The target was the flagellar protein FlgN from Rhodospirillales.

Target sequence: MNPNNKVNDLITVTGRLIEILARENEALSERDIGVVHKLLDEKAALSRVYETRFKCLAENPEILAQTDFELRDQLREVGKHVESLIDKNAKLLRTAIETNQRVIDMIAEAVKEQQPSAGTYGANAVTAQDGAAAGGRRVSLSLDQTL

Starting nanobody, numbered sequentially along the chain: DVQLVESGGGLVQAGGSLRLSCAASGFTFDIVLEYWGRQAPGKGREWVSGISVKRGKTAYASSVKGRFTISRDNAKNTLYLQMNNLKPEDTALYYCVKRVSRRNPITGILIFREYWGQGTQVTVSS

Backbone model:
């Protein structure tokens, strides 16, 4: 695949991720948890493709050497756009977790379903260093309080 | 705050050598790819040389291959360009670019950015 096509492909994938994030951000703003839930698998899949395409670029500097500056500028601009939407997504998710007890209950229940030991990690699954992100139906949601 | 500072430019006679440096500060991101570009007066930007951080794989524009060597100091996050056998055609503003990644801890999504230096002038007299 020629270098311009590799960069165009990444631009296209980034654009699709932008669309999903914009839809999720709107749904989170409207507290429409059903739409958020429906988007999670597609969001995760696009995020993995996006990461794979970028890593190929990062491991092969000759791709940039052979890529038109116009396409590099386009990639830079879509990267800024998706970053802005990811920042908004993170803020909206944090707010939803803090103010939506049902989401917290769903995460706590999912952690209980995963446990192999006799001991329950307690009713507060988020007190473990990494337990809150470990729901039985894994989603991109994280309860890391460092944010 | 992220800051890139180029240095090592100047006036040199044809056939001479210069070593450019690009130092970074304020990075909380993983640097994944770095490169040098240049822009001569009245001309468009030209990609000069790049290096992948993880693998150390290098690439060069044909106009500089064999004369320029890109390298980095991993401990200092400093990028270098050794320029030998300089020609008047190498006269340009040289700038570094660092492409970085960061994983958002809430969403888990990997974000990529570029940071650009201001540039350092290289002038090669005949």
């Amino acid at each position: 695949m020629n270098p311009n096509n590799k960069v165009n492909d990444l631009i296209t994938v980034t654009g699709r991720l932008i669309e999903i994030l914009a839809r999720e951000n709107e749904a989170l703003s409207e507290r429409d948890i059903g739409v958020v839930h429906k988007l999670l698998d597609e969001k995760a899949a696009l995020s993995r493709v996006y990461e794979t395409r970028f890593k190929c670029l990062a491991e092969n500097p000759e791709i940039l050497a052979q890529t038109d500056f116009e396409l590099r500028d386009q990639l830079r601009e879509v990267g800024k756009h998706v970053e802005s939407l990811i920042d908004k997504n993170a803020k909206l998710l944090r707010t939803a977790i803090e103010t939506n007890q049902r989401v917290i209950d769903m995460i706590a229940e999912a952690v209980k379903e995963q446990q192999p030991s006799a001991g329950t990690y307690g009713a507060n699954a988020v007190t473990a260093q990494d337990g809150a992100a470990a729901g039985g139906r894994r989603v991109s949601l994280s309860l890391d309080q460092t944010l | 705050d992220v800051q890139l500072v180029e240095s090592g430019g100047g006036l040199v006679q044809a056939g001479g050598s210069l070593r450019l440096s690009c130092a970074a500060s304020g990075f909380t991101f993983d640097i994944v790819l770095e490169y040098w570009g240049r822009q001569a007066p009245g001309k468009g930007r030209e990609w000069v040389s790049g290096i992948s951080v993880k693998r150390g794989k290098t690439a060069y524009a044909s106009s500089v291959k064999g004369r320029f060597t890109i390298s980095r100091d991993n401990a200092k996050n400093t990028l270098y360009l050794q320029m030998n056998n300089l020609k008047p055609e190498d006269t340009a503003l040289y700038y570094c670019v660092k492409r970085v990644s960061r994983r958002n801890p809430i969403t888990g999504i990997l974000i990529f950015r570029e940071y650009w230096g201001q540039g350092t002038q290289v002038t090669v007299s005949s």

All structures and outcomes here were computed by a model, and none was measured in an experiment.

In the first trial, L110F/E114D ranked lower than the parent sequence, at this point the starting nanobody. In CDR3, Leu110 had rested against the target's Glu51, and the larger phenylalanine also reached Lys55. Glu114 had grazed target Arg76, whereas the shorter aspartate found no steady partner. The binder's framework Arg45 lost its contact with Phe69 and its salt bridge to Asp73, which may have outweighed the added packing.

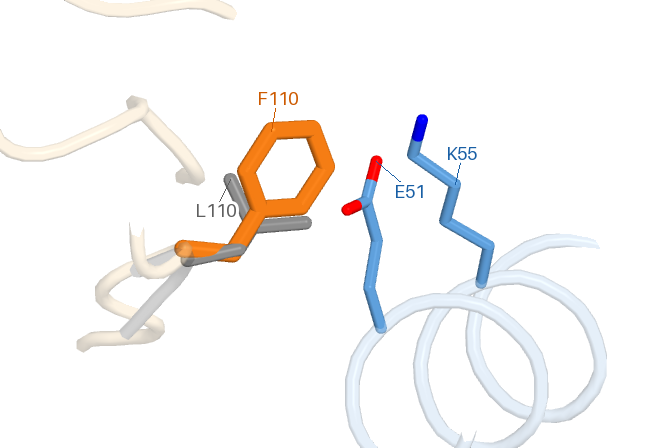
L110F is shown beside target Glu51 and Lys55, with the old side chain in gray, the new one in orange and target residues in blue. Throughout, dashed lines are the polar contacts of just the one model drawn; the text follows the consensus of the predictions, so the two can differ.

S52K/F112R made the nanobody far less likely to bind, by the model. Ser52 in CDR2 had touched target Glu59, and Phe112 in CDR3 had lain against target Tyr50 and Phe54. The variant could not be placed with confidence, so its contacts were unknown. Putting a charge against that aromatic patch was a plausible cost, though the long lysine could also have contributed.

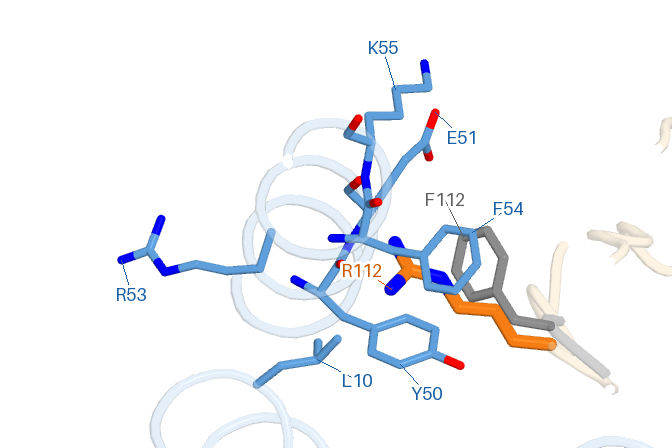
F112R is shown with the variant laid onto the parent's pose, near target Tyr50, Glu51, Phe54 and Lys55.

The next trial, I106H/I111H, ranked lower. Both CDR3 isoleucines had met a target helix, Ile106 at Ala90 and Leu93, and Ile111 at Glu83 and Ile86. His106 exchanged Leu93 for Arg94, and His111 kept only Ile86. The polar rings probably matched the helix's nonpolar side chains less well.

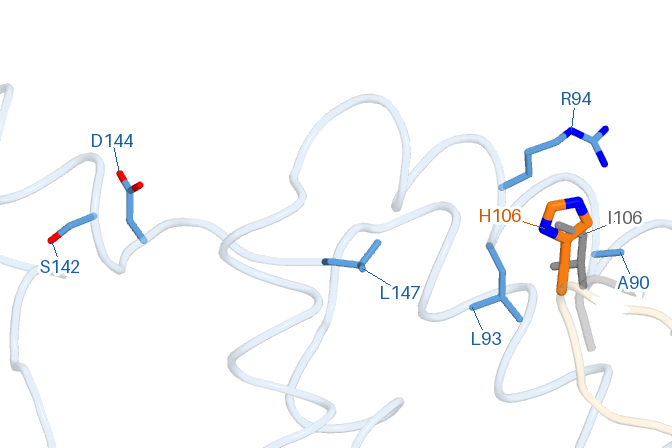
I106H is shown with target residues including Ala90, Leu93 and Arg94.

L33P/A59S also ranked below the parent sequence. Leu33 in CDR1 had covered target Pro61 and Leu64, but proline touched Ala58 instead, and the binder's Val32 lost its own contact there. In CDR2, Ser59 kept target Glu62 and gave up Pro61. Thinner nonpolar packing around Pro61 may explain the drop.

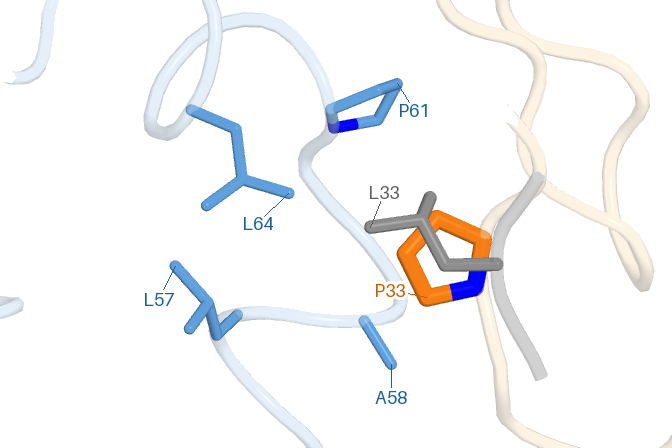
L33P is shown among target Leu57, Ala58, Pro61 and Leu64.

With K57Y/N104I, the design ranked far lower. Lys57 in CDR2 had hydrogen-bonded to target Asn60, leaned on Pro61 and formed a salt bridge with Glu62. The variant adopted a different pose, in which Tyr57 only brushed the target's Ile104, and binder residue 104 moved from Ile86 to Glu51. Losing the lysine's charge may have removed an anchor, although the two substitutions were not separated.

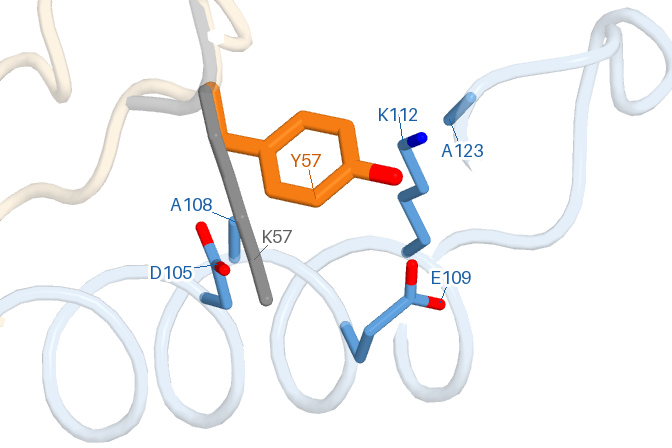
K57Y is shown with the old binder laid onto the new pose, near target Asp105, Ala108, Glu109 and Lys112.

The model judged G50R/L110F much less likely to bind. Gly50 in CDR2 had scarcely touched target Pro61. Arginine pressed against that proline and paired with Glu62, while Phe110 again met Glu51 and Lys55, but the nanobody sat in a different pose. Since L110F had accompanied a smaller drop earlier, crowding at position 50 seemed the likelier cause.

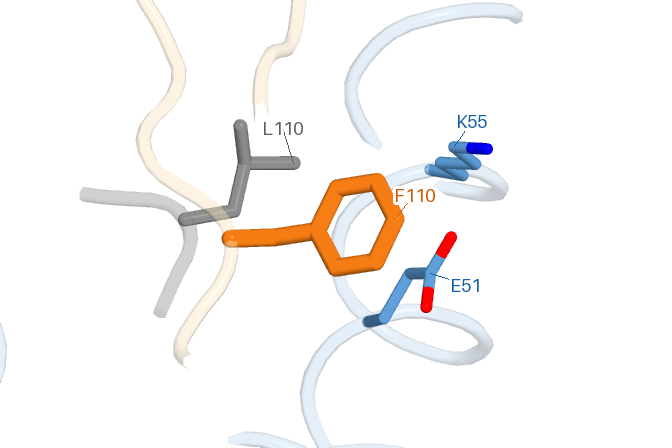
L110F is shown next to target Glu51 and Lys55.

G50N/E114S likewise ranked far lower. Asn50 lay against target Pro61, and Ser114 lacked the glutamate's faint contact with Arg76. The pose shifted, separating the binder's Arg45 from Phe69 and Asp73, and its Ser52 from Glu59. Even a modest side chain at position 50 may have disturbed how this face of the nanobody settled.

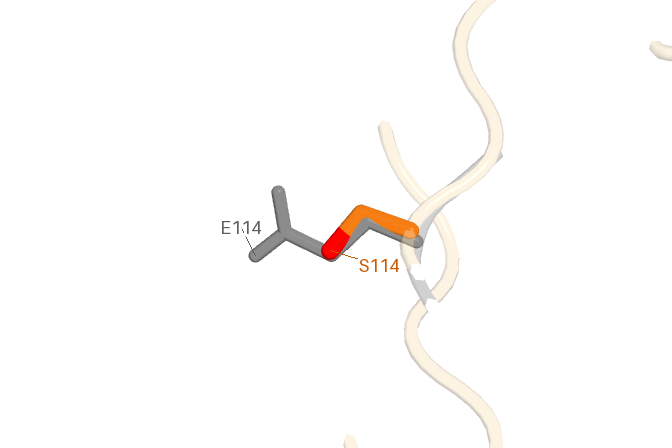
E114S is shown with the old binder laid onto the new pose and no target residue close enough to draw.

A trial of Y35F/I106Y gave a lower rank. Without its hydroxyl, CDR1 residue 35 lost its light contacts with target Leu64 and Arg72. Tyr106 kept target Ala90 and reached Arg94 and Ile97, but left Leu93, and the binder's Asn104 came away from Ile86. Both of those losses had also appeared with histidine at 106, suggesting that rings fitted this spot less neatly than isoleucine.

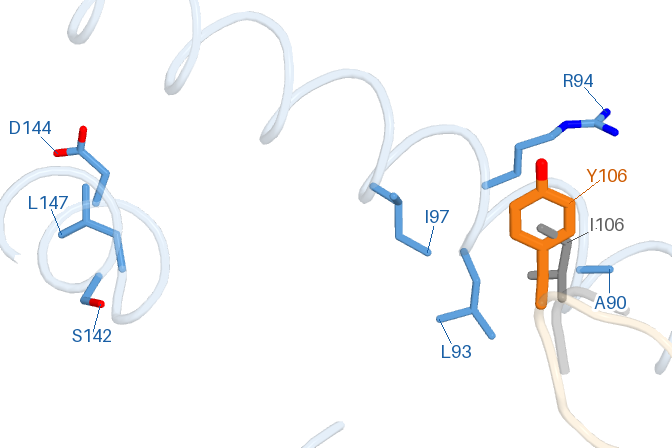
I106Y is shown with target residues including Ala90, Leu93, Arg94 and Ile97.

G50P/I109F ranked far below the parent sequence. Ile109 in CDR3 had touched target Ile86, and phenylalanine extended this to Leu17, Leu21, Lys43 and Ser47. Meanwhile, Pro50 met target Pro61, and the binder's Lys57 lost its salt bridge to Glu62. The broader CDR3 contact was either unhelpful itself or too little to offset a disturbed CDR2.

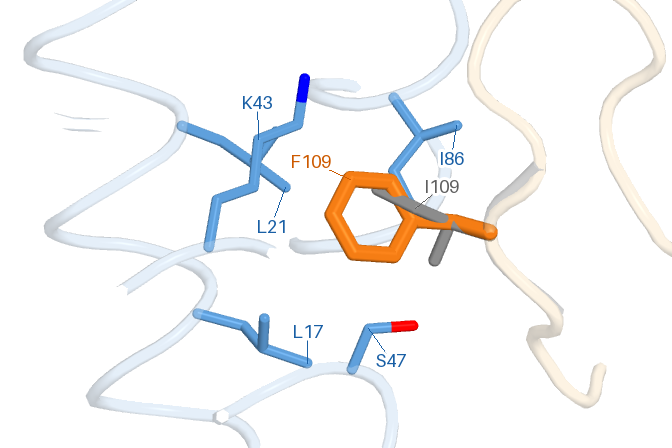
I109F is shown among target Leu17, Leu21, Lys43, Ser47 and Ile86.

After N104L/I106P, binding was far less likely, by the model. Asn104 had rested on target Ile86, and Ile106 on Ala90 and Leu93. No reliable placement emerged for the variant, so new contacts could not explain the result. Proline restricts the backbone and leucine lacks asparagine's polar amide, so either might have altered the CDR3 loop.

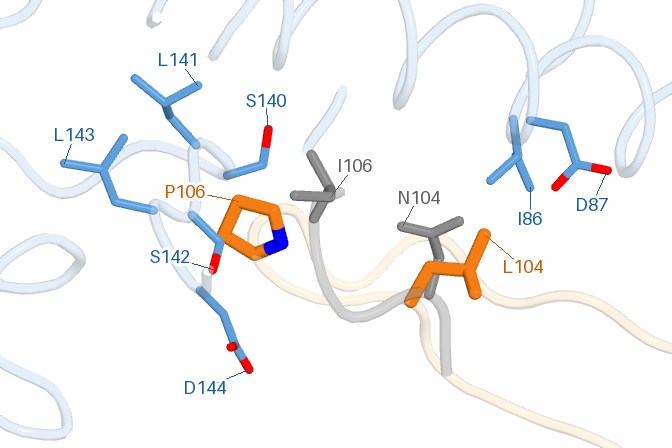
I106P and N104L are shown with the variant laid onto the parent's pose, near target Ile86, Asp87 and Ser140 through Asp144.

S52L/R103Y ranked much lower too. It replaced the small serine beside target Glu59 and an arginine that had paired with target Glu51 while lying near the like-charged Lys55. Again the model found no dependable pose. Both trials that enlarged residue 52 had ended this way, hinting at limited room there, though each carried another substitution.

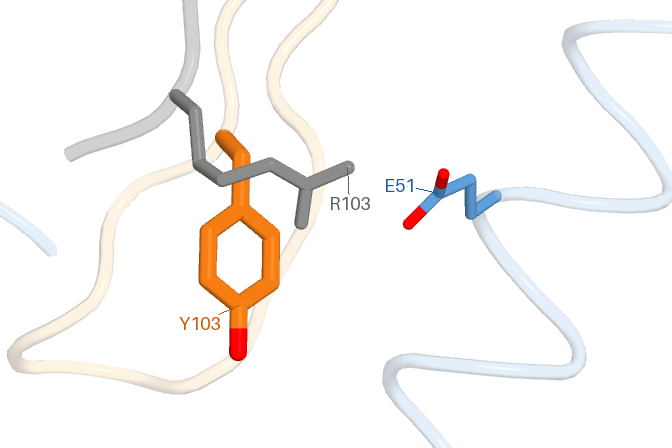
R103Y is shown near target Glu51, with the variant laid onto the parent's pose.

For T107I/I111Y, the rank was lower. Ile107 retained threonine's contacts with target Ile86, Asn89 and Ala90, and Tyr111 stayed on Glu83 and Ile86. The binder's Ile106, however, lost Leu93. Extra bulk may have nudged the loop along this helix, but the largely unchanged contacts explained little.

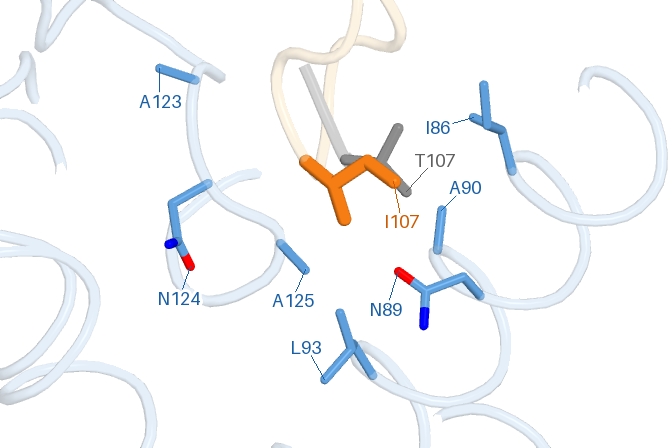
T107I is shown with target residues including Ile86, Asn89, Ala90 and Leu93.

G50V/I109W was far less likely to bind, according to the model. Tryptophan, like phenylalanine before it, spread from target Ile86 to Leu17, Leu21, Lys43 and Ser47. Val50 bore on target Pro61, the binder's Ala59 lost that proline, and Ser52 moved onto it from Glu59. Every replacement of Gly50 had accompanied a large drop, consistent with a tight fit there, although the big rings at 109 could have shared the blame.

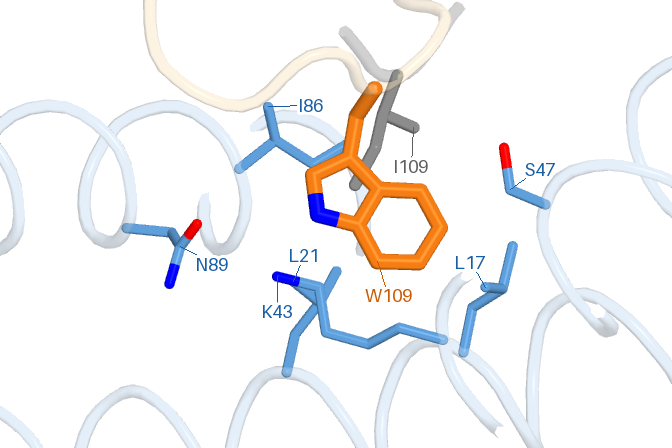
I109W is shown among target Leu17, Leu21, Lys43, Ser47, Ile86 and Asn89.

F29W/L110I ranked higher and became the parent sequence. Phe29 in CDR1 had made no steady contact, while tryptophan just reached target Glu83. Ile110 kept leucine's contact with target Glu51 and added Tyr50. Its different branching may have suited the edge of the aromatic patch, but the gain could not be assigned to either substitution alone.

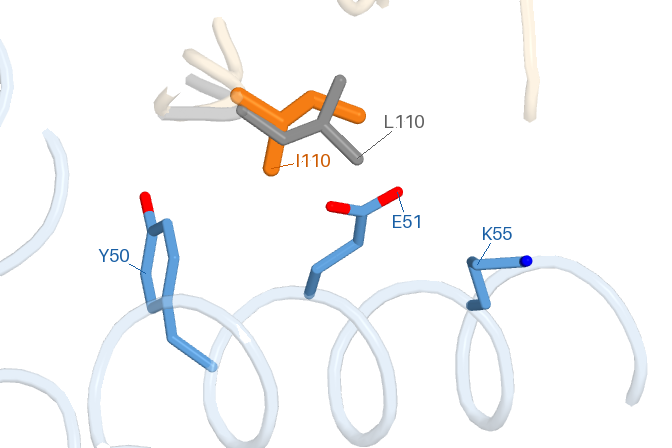
L110I is shown beside target Tyr50, Glu51 and Lys55.

On that background, R99F/I110Y was more likely to bind, by the model, and was carried forward. Arg99 in CDR3 had only skimmed target Phe54 and Leu75 in the parent sequence, whereas phenylalanine settled against Leu64. An uncharged ring plausibly suited these hydrophobic surroundings better. Tyr110 kept target Glu51 and traded Tyr50 for Lys55. Elsewhere in the binder, Leu33 gained Ala58 and Glu114 gained Arg76, while Ile109 lost a contact with Tyr50.

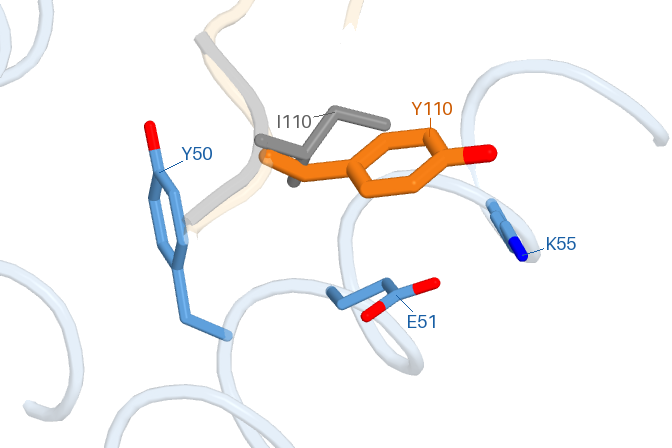
I110Y is shown beside target Tyr50, Glu51 and Lys55.

A59P/R113K left the rank about the same and was not kept. Proline touched target Pro61 and Glu62 as alanine had, and lysine preserved the salt bridge to target Glu83, suggesting that either positive side chain could serve at 113. The binder's Trp47 and Ser52 gained packing around Pro61, while its Arg103 lost both the pairing with Glu51 and the proximity to Lys55.

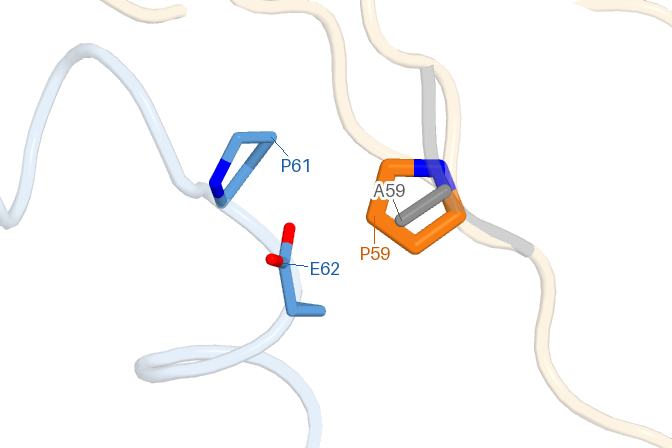
A59P is shown next to target Pro61 and Glu62.

V32Y/F112I ranked lower than the parent sequence. Tyr32 in CDR1 added target Phe54 to the Ala58 contact that valine had made, and Ile112 still touched target Tyr50 and Phe54. The contacts alone did not account for the decline. Isoleucine may have covered those rings less fully than phenylalanine, or the tyrosine may have crowded the same patch.

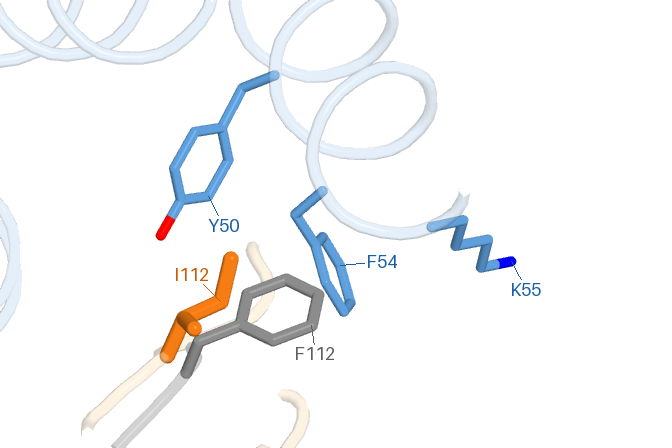
F112I is shown with target Tyr50, Phe54 and Lys55.

With A59N/R103L, the design ranked higher, and both substitutions were kept. Asn59 remained against target Pro61 and Glu62. Leu103 made no steady contact, giving up arginine's salt bridge to target Glu51 but also removing a positive charge near Lys55, so that bridge may have been worth little overall. The binder's Trp47 gained Pro61 and Leu64 and its Thr107 gained Ile86, while Glu114 lost a salt bridge to Arg76. Similar changes at Trp47 and residue 103 had brought no gain with A59P/R113K, so the cause remained uncertain.

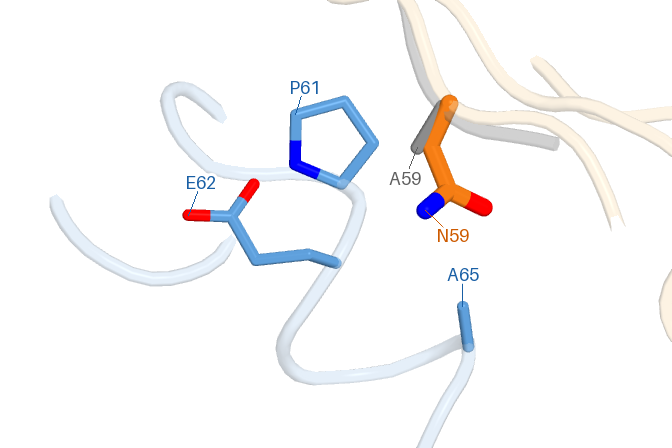
A59N is shown beside target Pro61, Glu62 and Ala65.

The best design overall carried F29W/A59N/R99F/R103L/L110Y. It ranked far higher than the starting nanobody, and its interface was predicted with confidence.

Final sequence: DVQLVESGGGLVQAGGSLRLSCAASGFTWDIVLEYWGRQAPGKGREWVSGISVKRGKTNYASSVKGRFTISRDNAKNTLYLQMNNLKPEDTALYYCVKFVSRLNPITGIYIFREYWGQGTQVTVSS

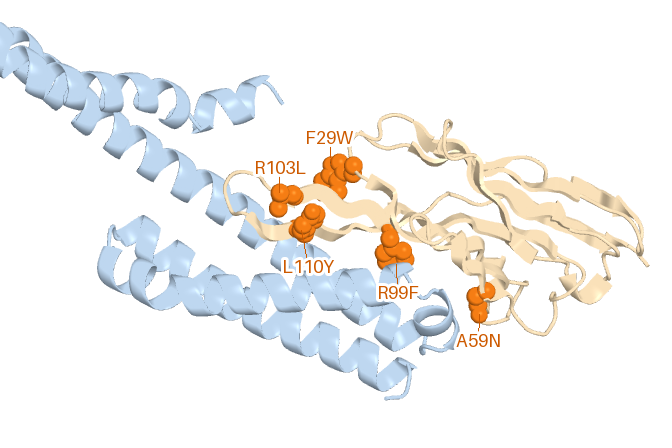
The whole final complex is shown with the target in pale blue, the binder in pale orange and the side chains that differ from the start as orange spheres.

Taken together, the predictions favored a binder that covered FlgN's nonpolar patches and kept complementary charges around them. In CDR3, that meant phenylalanine at 112 against target Tyr50 and Phe54, phenylalanine at 99 against Phe54 and Leu64, and isoleucines at 106, 109 and 111, with Asn104 and Thr107, along the helix from Glu83 to Leu93. Isoleucine and tyrosine at 110 each appeared in an improved design. The binder's Leu33 and Trp47 covered the region around target Pro61, while positive side chains at 45, 57 and 113 paired with target Asp73, Glu62 and Glu83, respectively. Binder position 59 accepted alanine, proline or asparagine, and 103 did not need a charge.

The predictions disfavored designs that replaced the binder's Gly50, enlarged Ser52, gave up Leu33, Lys57 or Phe112, or put rings at 106, 109 or 111, even when new contacts appeared. Because every trial paired two substitutions, these preferences remained inferences, best supported where a pattern recurred, as with keeping glycine at 50 and isoleucine at 106.